# Antibody Fv changes against a bacterial pyrimidine/purine nucleoside phosphorylase: a mutant-by-mutant note

## The covered surface

The target is a pyrimidine/purine nucleoside phosphorylase from bacteria, an enzyme family that cleaves nucleosides using phosphate. The antibody Fv covers a mostly stranded face of it. At the centre runs a stretch in which glycines alternate with aromatic, aliphatic and acidic residues, so exposed backbone and greasy side chains lie close together. Basic and acidic residues surround this centre. Structures and binding verdicts alike are computed from modelled complexes, and nothing here is measured.

Target sequence: MDFTNATIIKKANVYFDGKVSSRTVVLPSGERKTLGFMMPGEYVFGTDAPELMELLAGQAEVRLKEEDPPKTYREGDTFSVPGKSSYSIRAITCLDYCCSYL

Starting antibody, heavy then light chain: VH: QVQLVQSGAEVKKPGSSVKVSCKASGGNLDDFPIGWVRQAPGQGLEWVGSVDAFLDTANYARKFQGRVTITADKSSNIAYMELTSLRFEDTAVYYCARIVGYASPSGDRESSSYMDVWGQGTTVTVSS VL: QSALTQPPSASGSPGQSVTISCTGTYNVDISDKPVSWYQQHAGKVPKLMIFEDSKRRSGVPDRFSGSKSGNTASLTVSGLQAEDEADYYCSSSVGSLTYFVFGGGTKLTVL

Residues are numbered sequentially along each chain as shown, not by an antibody numbering scheme.

In the starting model, the heavy chain does most of the work. Its third CDR loop (CDR-H3) lies along target Val44, Phe45 and Gly46. There heavy Gly101 and Ala103 make backbone-to-backbone hydrogen bonds, Tyr102 rests on the same stretch, and Pro105 reaches Gly46, Thr47 and Asp48. Heavy Arg98 forms a salt bridge with target Glu42, heavy Asp31 with target Arg90, and heavy Asp52 with target Lys19. Heavy Phe54 covers target Met39 and Pro40. The light chain adds a salt bridge from Arg57 to target Glu66, and Leu97 sits against target Phe16 and Asp17.

Each mutant below is compared with the incumbent, the best design up to that point.

## Heavy Ser111→Thr

Ser111 sits in CDR-H3, where its side chain hydrogen-bonds to the backbone of target Phe16 and rests against that residue. The change to Thr keeps the hydroxyl and adds a methyl group. The mutant is predicted to leave binding about where it was, and the incumbent stays. Thr111 loses the hydrogen bond but now touches target Tyr15 as well as Phe16. The added nonpolar contact may roughly pay for the lost polar one.

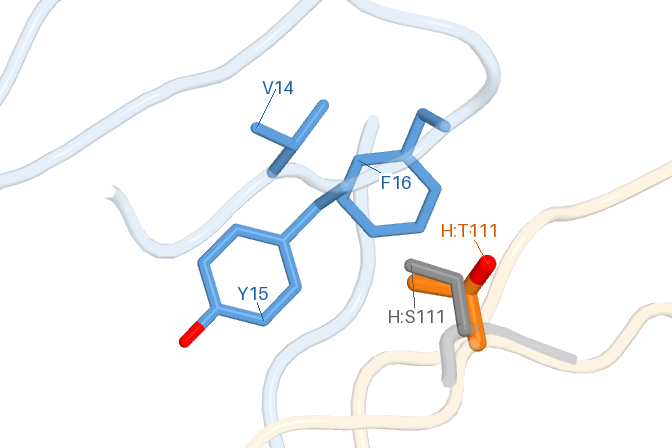
Close-up of heavy Ser111→Thr beside target Val14, Tyr15 and Phe16, with the old side chain in gray, the new one in orange and the target's residues in blue. The close-ups each come from a single predicted structure, whose polar contacts are dashed; a bond that most other predictions lack is treated as absent in the text.

## Light Ser58→Glu

Ser58, in the second light-chain loop (CDR-L2), lies against target Glu66. The change puts a longer, negatively charged side chain there. Binding is predicted to hold level, so the mutant is not carried forward. Glu58 still contacts target Glu66 and gains a hydrogen bond to its backbone, but it also brings two negative charges together. The gain and the repulsion plausibly cancel.

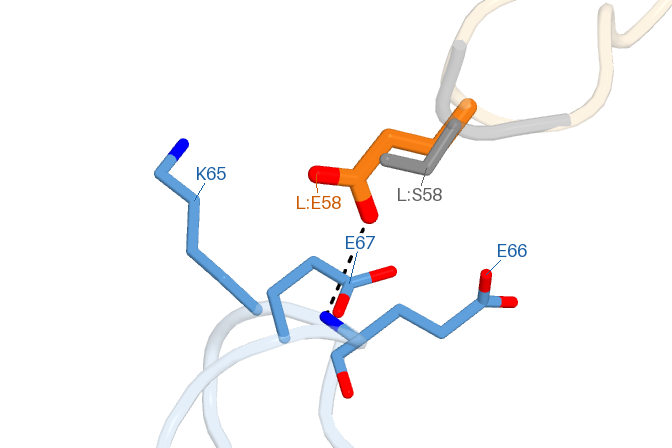
Close-up of light Ser58→Glu near target Lys65, Glu66 and Glu67.

## Heavy Tyr114→Pro

Tyr114 lies late in CDR-H3 and makes only slight contact with target Val44. Pro replaces a large aromatic side chain with a small ring that also restricts the backbone. This change is predicted to diminish binding severely, and the incumbent is kept. The mutant's complex is not modelled with confidence, so its contacts cannot be read. So slight a contact does not explain so large a loss. Possibly the aromatic side chain helps hold the loop in shape, though the contacts do not show this.

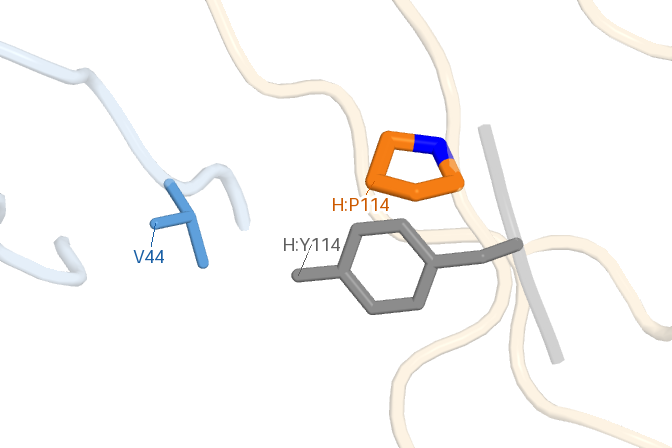
Close-up of heavy Tyr114→Pro near target Val44.

## Heavy Asn28→Asp

Asn28, in the first heavy-chain loop (CDR-H1), has a marginal contact with target Arg90. Asp is similar in size but carries a negative charge, which could in principle attract the arginine. The mutant is predicted to bind about as well as the incumbent, which remains in place. Asp28 makes no lasting contact with the target, while the backbone of light Leu97 gains a hydrogen bond to target Asp17. The new charge probably goes unused because it finds no stable partner.

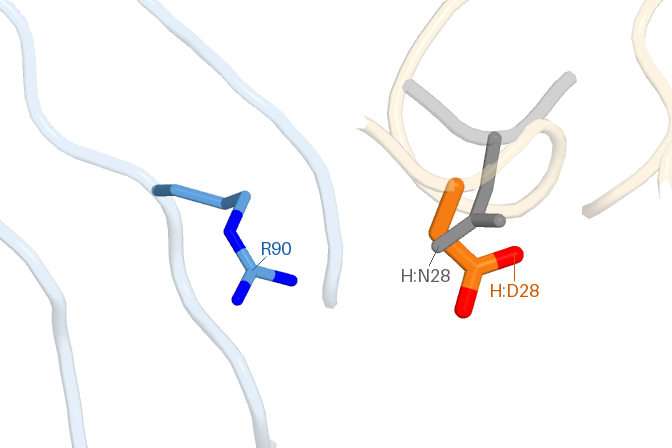
Close-up of heavy Asn28→Asp near target Arg90.

## Light Ser58→Asn

This change returns to light Ser58, which in the incumbent still rests on target Glu66. Asn is larger and polar but uncharged. No real shift in binding is predicted, and the incumbent stands. Asn58 only grazes target Glu66 and Glu67. Elsewhere, the light Leu97 backbone gains a hydrogen bond to target Asp17, and heavy Asp116 no longer sits close to the like-charged target Glu66. The weaker local contact may be offset by these small changes nearby.

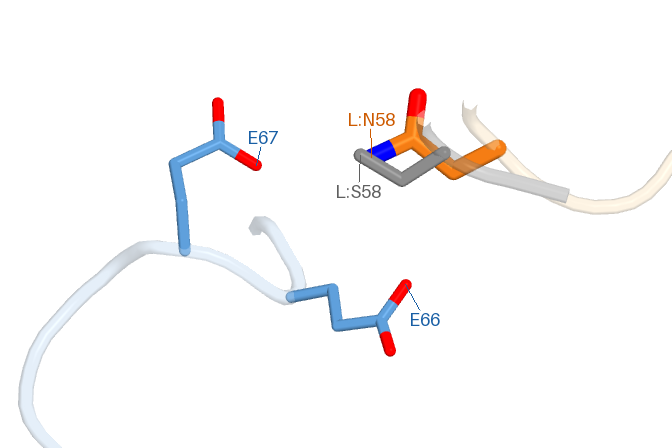
Close-up of light Ser58→Asn near target Glu66 and Glu67.

## Heavy Asp31→Leu

Asp31 in CDR-H1 has three roles: it touches target Gly41, shares a backbone-to-backbone hydrogen bond with target Glu42, and forms a salt bridge with target Arg90. Leu cannot make the salt bridge. Even so, the mutant is predicted to boost binding plainly, and it becomes the new incumbent. Leu31 keeps the backbone bond and spreads over target Pro40, Gly41, Glu42 and Arg90. Heavy Phe32 now meets target Glu42, and the backbone of heavy Gly26 hydrogen-bonds to target Arg90. Against that, heavy Arg98 comes near the like-charged Arg90, and heavy Pro105 leaves target Gly46, Thr47 and Asp48. The wider nonpolar contact, including Pro40, probably outweighs the lost charge pair.

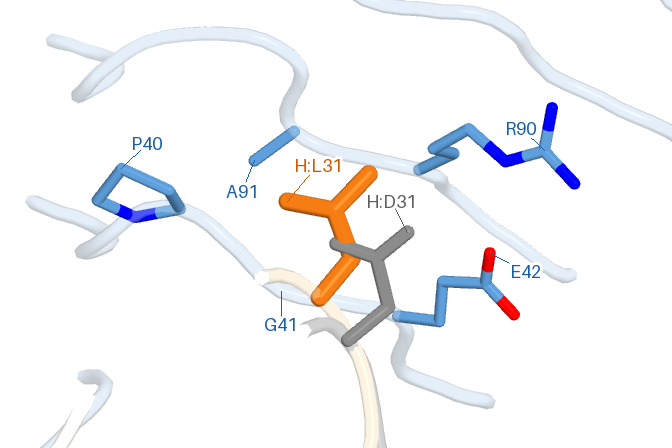
Close-up of heavy Asp31→Leu among target Pro40, Gly41, Glu42, Arg90 and Ala91.

## Heavy Ala103→Leu

Ala103 sits mid-CDR-H3 against target Tyr15, Phe16 and Phe45, and its backbone bonds with that of target Val44 and Gly46. Leu offers a much larger nonpolar side chain at the same spot. Binding is predicted to be nearly unchanged, and Ala103 is retained. Leu103 touches the same target residues and keeps both backbone bonds. Around it, heavy Pro105 trades target Tyr15 and Phe45 for Gly46, Thr47 and Asp48, and heavy Ser111 loses its hydrogen bond to the Phe16 backbone. The extra bulk seems to rearrange its neighbours without reaching any new target residue.

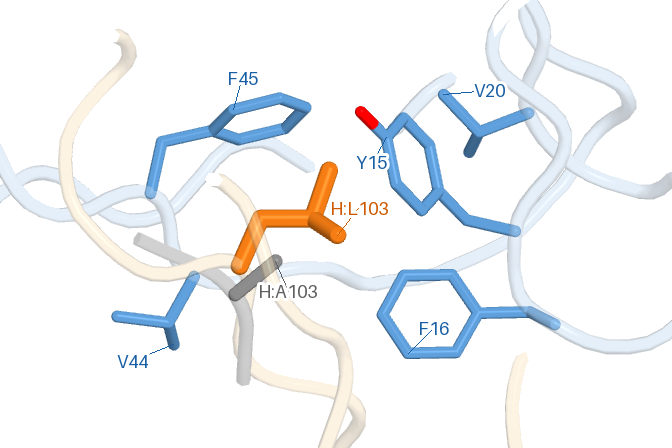
Close-up of heavy Ala103→Leu among target Tyr15, Phe16, Val20, Val44 and Phe45.

## Heavy Tyr102→Arg

Tyr102, next to Ala103, lies over target Val44 and Gly46. Arg exchanges its aromatic ring for a long, flexible, positively charged chain. The mutant is predicted to diminish binding drastically, and the incumbent holds. No reliable arrangement of the mutant complex emerges, so there are no new contacts to interpret. A likely reason is that a charged side chain is a poor substitute for an aromatic one over valine and glycine.

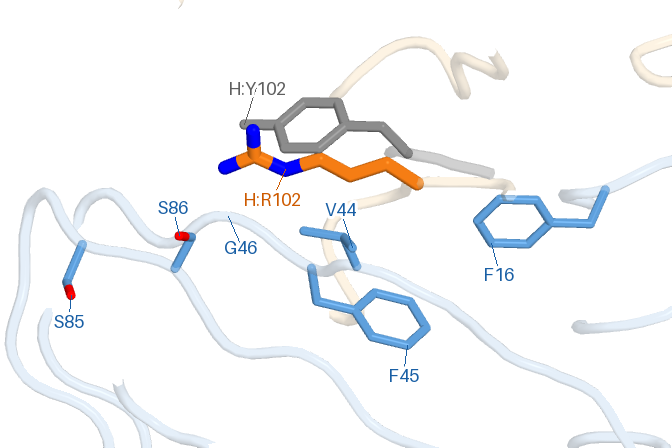
Close-up of heavy Tyr102→Arg near target Phe16, Val44, Phe45, Gly46, Ser85 and Ser86.

## Heavy Tyr114→Gly

Here heavy Tyr114, with its slight touch on target Val44, loses its side chain altogether. The change is predicted to weaken binding heavily and is dropped. Gly114 has no steady contact with the target. Heavy Tyr102 also comes away from target Gly46, and heavy Pro105 from target Tyr15. As with Pro at this position, the direct contact is too small to account for the loss. The changes at neighbouring residues fit the idea that the Tyr114 ring supports the loop, which remains an inference.

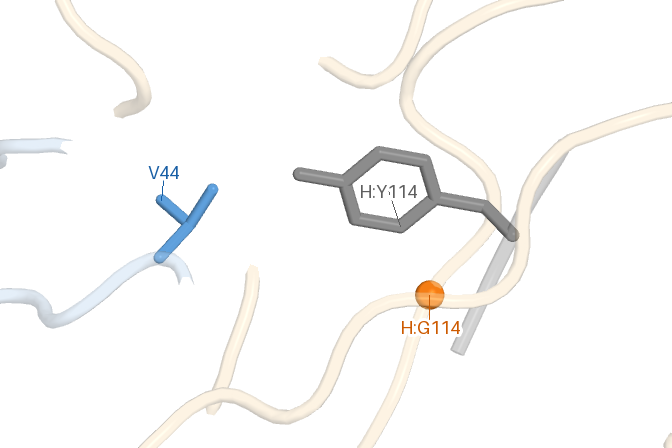
Close-up of heavy Tyr114→Gly near target Val44.

## Light Leu97→Met

Leu97, in the third light-chain loop (CDR-L3), rests on target Phe16 and Asp17. Met is also nonpolar, but unbranched and more flexible. Predicted binding stays level, and Leu97 remains. Met97 touches the same two residues, and its backbone gains a hydrogen bond to target Asp17. One nonpolar side chain seems to serve about as well as the other here.

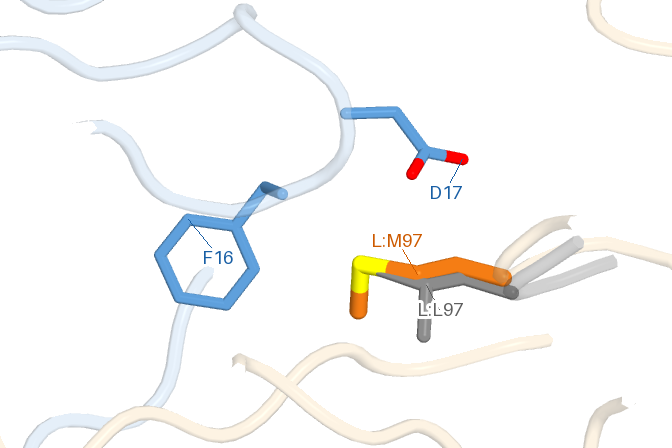
Close-up of light Leu97→Met beside target Phe16 and Asp17.

## Light Ser96→Thr

Ser96, the neighbour of Leu97, has only a faint contact with target Asp17. Thr adds a methyl group and keeps the hydroxyl. The mutant is predicted to match the incumbent, which is not replaced. Thr96 touches Asp17 just as faintly, while light Ser58 settles against target Glu66. A small change at the rim of the interface gives little reason to expect more.

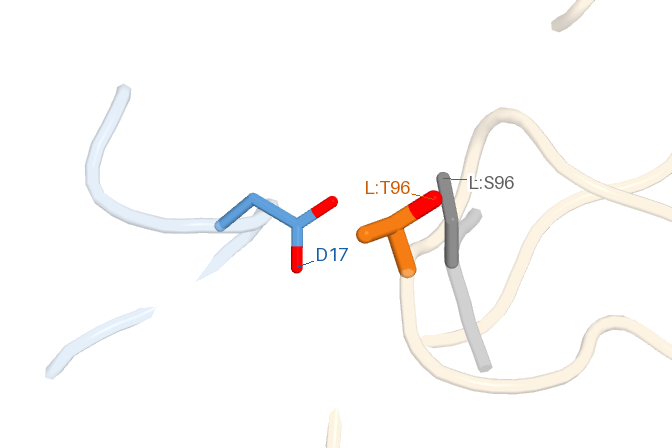
Close-up of light Ser96→Thr near target Asp17.

## Heavy Ser104→Asn

Ser104 in CDR-H3 only brushes target Gly46. Asn has a longer side chain that can both donate and accept hydrogen bonds. This mutant is predicted to boost binding plainly and becomes the incumbent, joining Leu31. Asn104 lies firmly against target Gly46 and hydrogen-bonds to target Asp48. The added reach of a polar side chain toward an acidic residue is the likely reason.

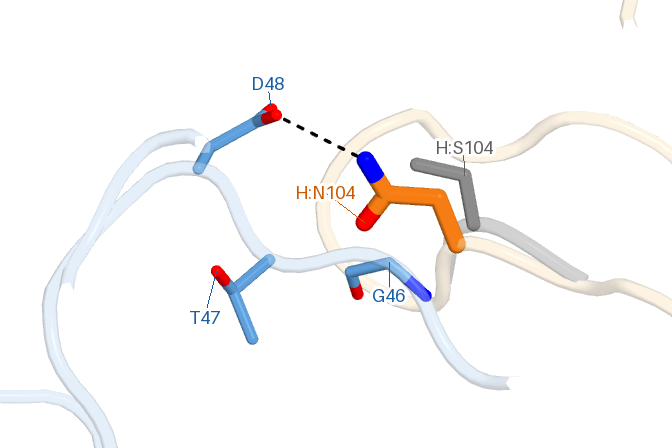
Close-up of heavy Ser104→Asn near target Gly46, Thr47 and Asp48.

## Light Ser58→Tyr

In the current incumbent, light Ser58 touches target Glu66 and hydrogen-bonds to target Glu67. Tyr brings a large aromatic ring to this acidic patch. Binding is predicted to stay much the same, and Ser58 is kept. Tyr58 contacts both glutamates but lacks the hydrogen bond to Glu67. Broader contact may simply stand in for the lost polar one.

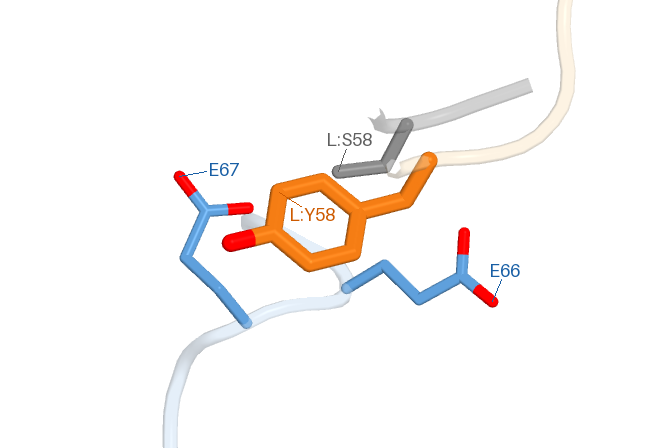
Close-up of light Ser58→Tyr near target Glu66 and Glu67.

## Heavy Leu31→Ile

Leu31 covers target Pro40, Gly41, Glu42 and Arg90 and bonds through its backbone to that of Glu42. Ile has the same size and greasiness but branches closer to the backbone. The mutant is predicted to diminish binding plainly, so Leu31 stays. Ile31 retains the backbone bond and three of the contacts but misses target Pro40, and heavy Phe32 no longer meets target Glu42. Being nonpolar is apparently not enough here; the side chain's shape seems to matter too.

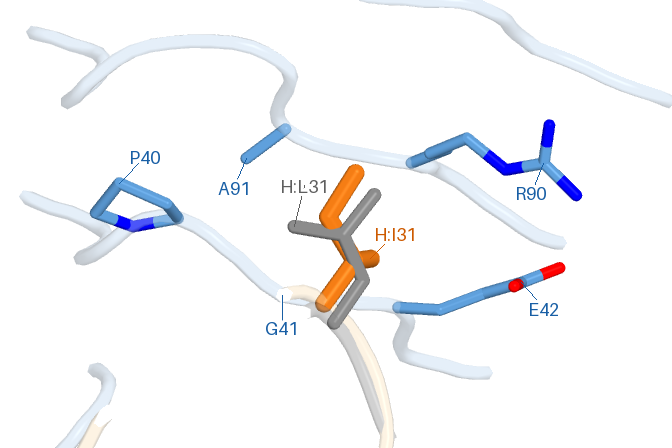
Close-up of heavy Leu31→Ile among target Pro40, Gly41, Glu42, Arg90 and Ala91.

## Heavy Asn104→Thr

Asn104 contacts target Gly46 and hydrogen-bonds to target Asp48. Thr is polar too, but shorter. Binding is predicted to drop plainly, and Asn104 is retained. Thr104 still rests on Gly46 but has no bond to Asp48; heavy Ser106 makes one instead. That substitute apparently falls short of what Asn104 provides.

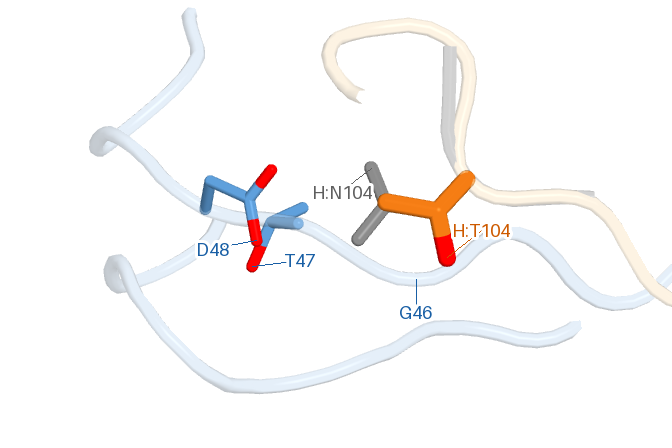
Close-up of heavy Asn104→Thr near target Gly46, Thr47 and Asp48.

## Heavy Gly26→Gln

Gly26, at the start of CDR-H1, forms a hydrogen bond from its backbone to target Arg90. Gln adds a long polar side chain. The predicted effect on binding is negligible, and the incumbent is unchanged. Gln26 loses the hydrogen bond and keeps only a trace of contact with Arg90. That bond therefore seems to contribute little.

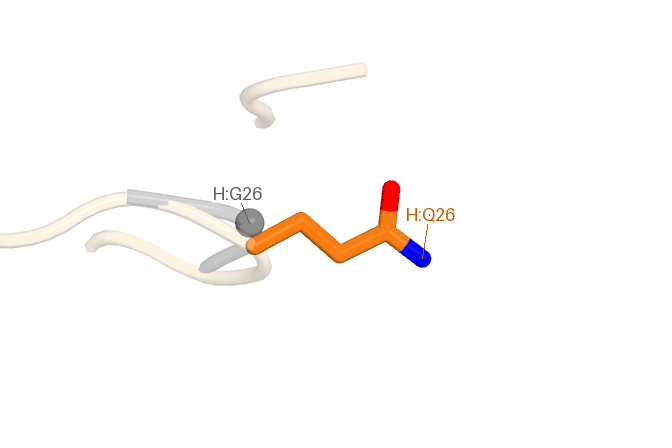
Close-up of heavy Gly26→Gln, with no target residue close enough to be drawn.

## Heavy Gly101→Leu

Gly101 in CDR-H3 meets the target only through a backbone-to-backbone hydrogen bond with Val44. Leu adds a sizeable nonpolar side chain where there was none. The mutant is predicted to boost binding plainly and replaces the incumbent. Leu101 keeps the backbone bond and reaches target Phe16 and Tyr43, while heavy Val100 now contacts target Val44. In exchange, heavy Ser111 loses its hydrogen bond to the Phe16 backbone, and light Leu97 loses both its contact with and its backbone bond to target Asp17. New nonpolar contact with two aromatic residues probably outweighs these losses.

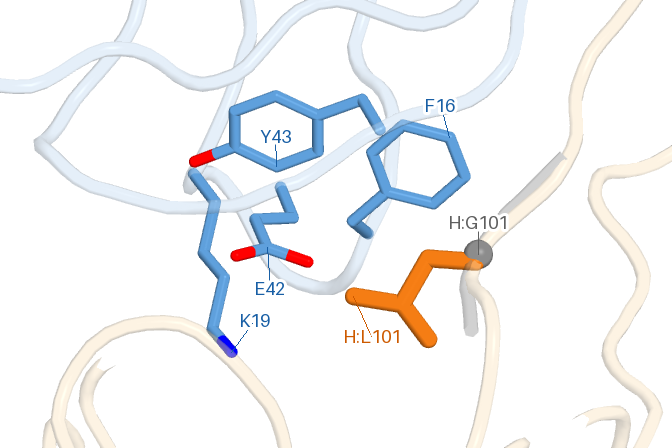
Close-up of heavy Gly101→Leu among target Phe16, Lys19, Glu42 and Tyr43.

## The best design

The best design is this last incumbent, which carries heavy Asp31→Leu/Ser104→Asn/Gly101→Leu. It is predicted to bind far better than the starting antibody, and its interface is modelled with confidence. Whether it binds in reality is unknown.

Best antibody, heavy then light chain: VH: QVQLVQSGAEVKKPGSSVKVSCKASGGNLDLFPIGWVRQAPGQGLEWVGSVDAFLDTANYARKFQGRVTITADKSSNIAYMELTSLRFEDTAVYYCARIVLYANPSGDRESSSYMDVWGQGTTVTVSS VL: QSALTQPPSASGSPGQSVTISCTGTYNVDISDKPVSWYQQHAGKVPKLMIFEDSKRRSGVPDRFSGSKSGNTASLTVSGLQAEDEADYYCSSSVGSLTYFVFGGGTKLTVL

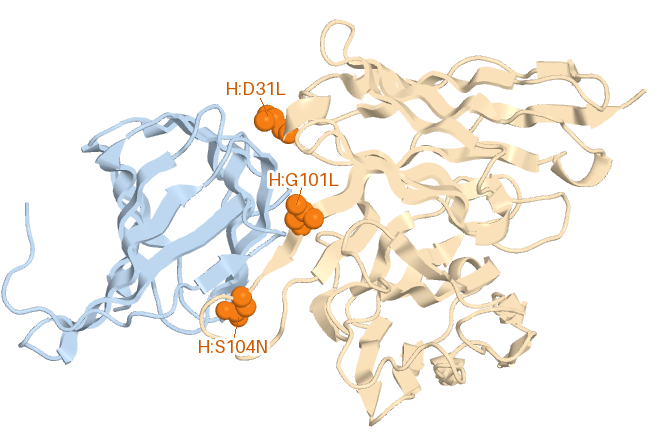
The whole complex of the best design, with the target in pale blue, the antibody in pale orange and the side chains that differ from the start as orange spheres.

## What this target wants from a binder

The predictions favor a binder whose heavy chain, above all CDR-H3, follows target Val44 to Asp48 and bonds with its backbone. Heavy position 101 benefits from a nonpolar side chain that reaches target Phe16 and Tyr43. Position 102 favors an aromatic residue over Val44 and Gly46, with Arg a poor replacement. Position 104 favors Asn, which bonds to target Asp48; both shorter polar residues, Ser and Thr, are predicted to do worse.

In CDR-H1, position 31 favors Leu across target Pro40 to Glu42 and Arg90. Both Asp, despite its salt bridge, and the differently branched Ile rank below it. Heavy Tyr114 is best left alone: Pro and Gly both cost a great deal, for reasons its slight contact does not reveal.

Other positions are forgiving. Light position 58 accepts small, acidic and aromatic residues alike, and light 97 accepts Leu or Met. Heavy 103 takes Ala or Leu, and the single changes tried at heavy 26, 28 and 111 and light 96 also matter little. The charge pairs of heavy Arg98 with target Glu42, heavy Asp52 with Lys19 and light Arg57 with Glu66 persist in the best design, but none is tested by a change, so their value is only presumed.

What to avoid, then, is charge in place of the aromatic ring at heavy 102, loss of the tyrosine at heavy 114, and the assumption that a new charge or hydrogen bond at the rim will help by itself.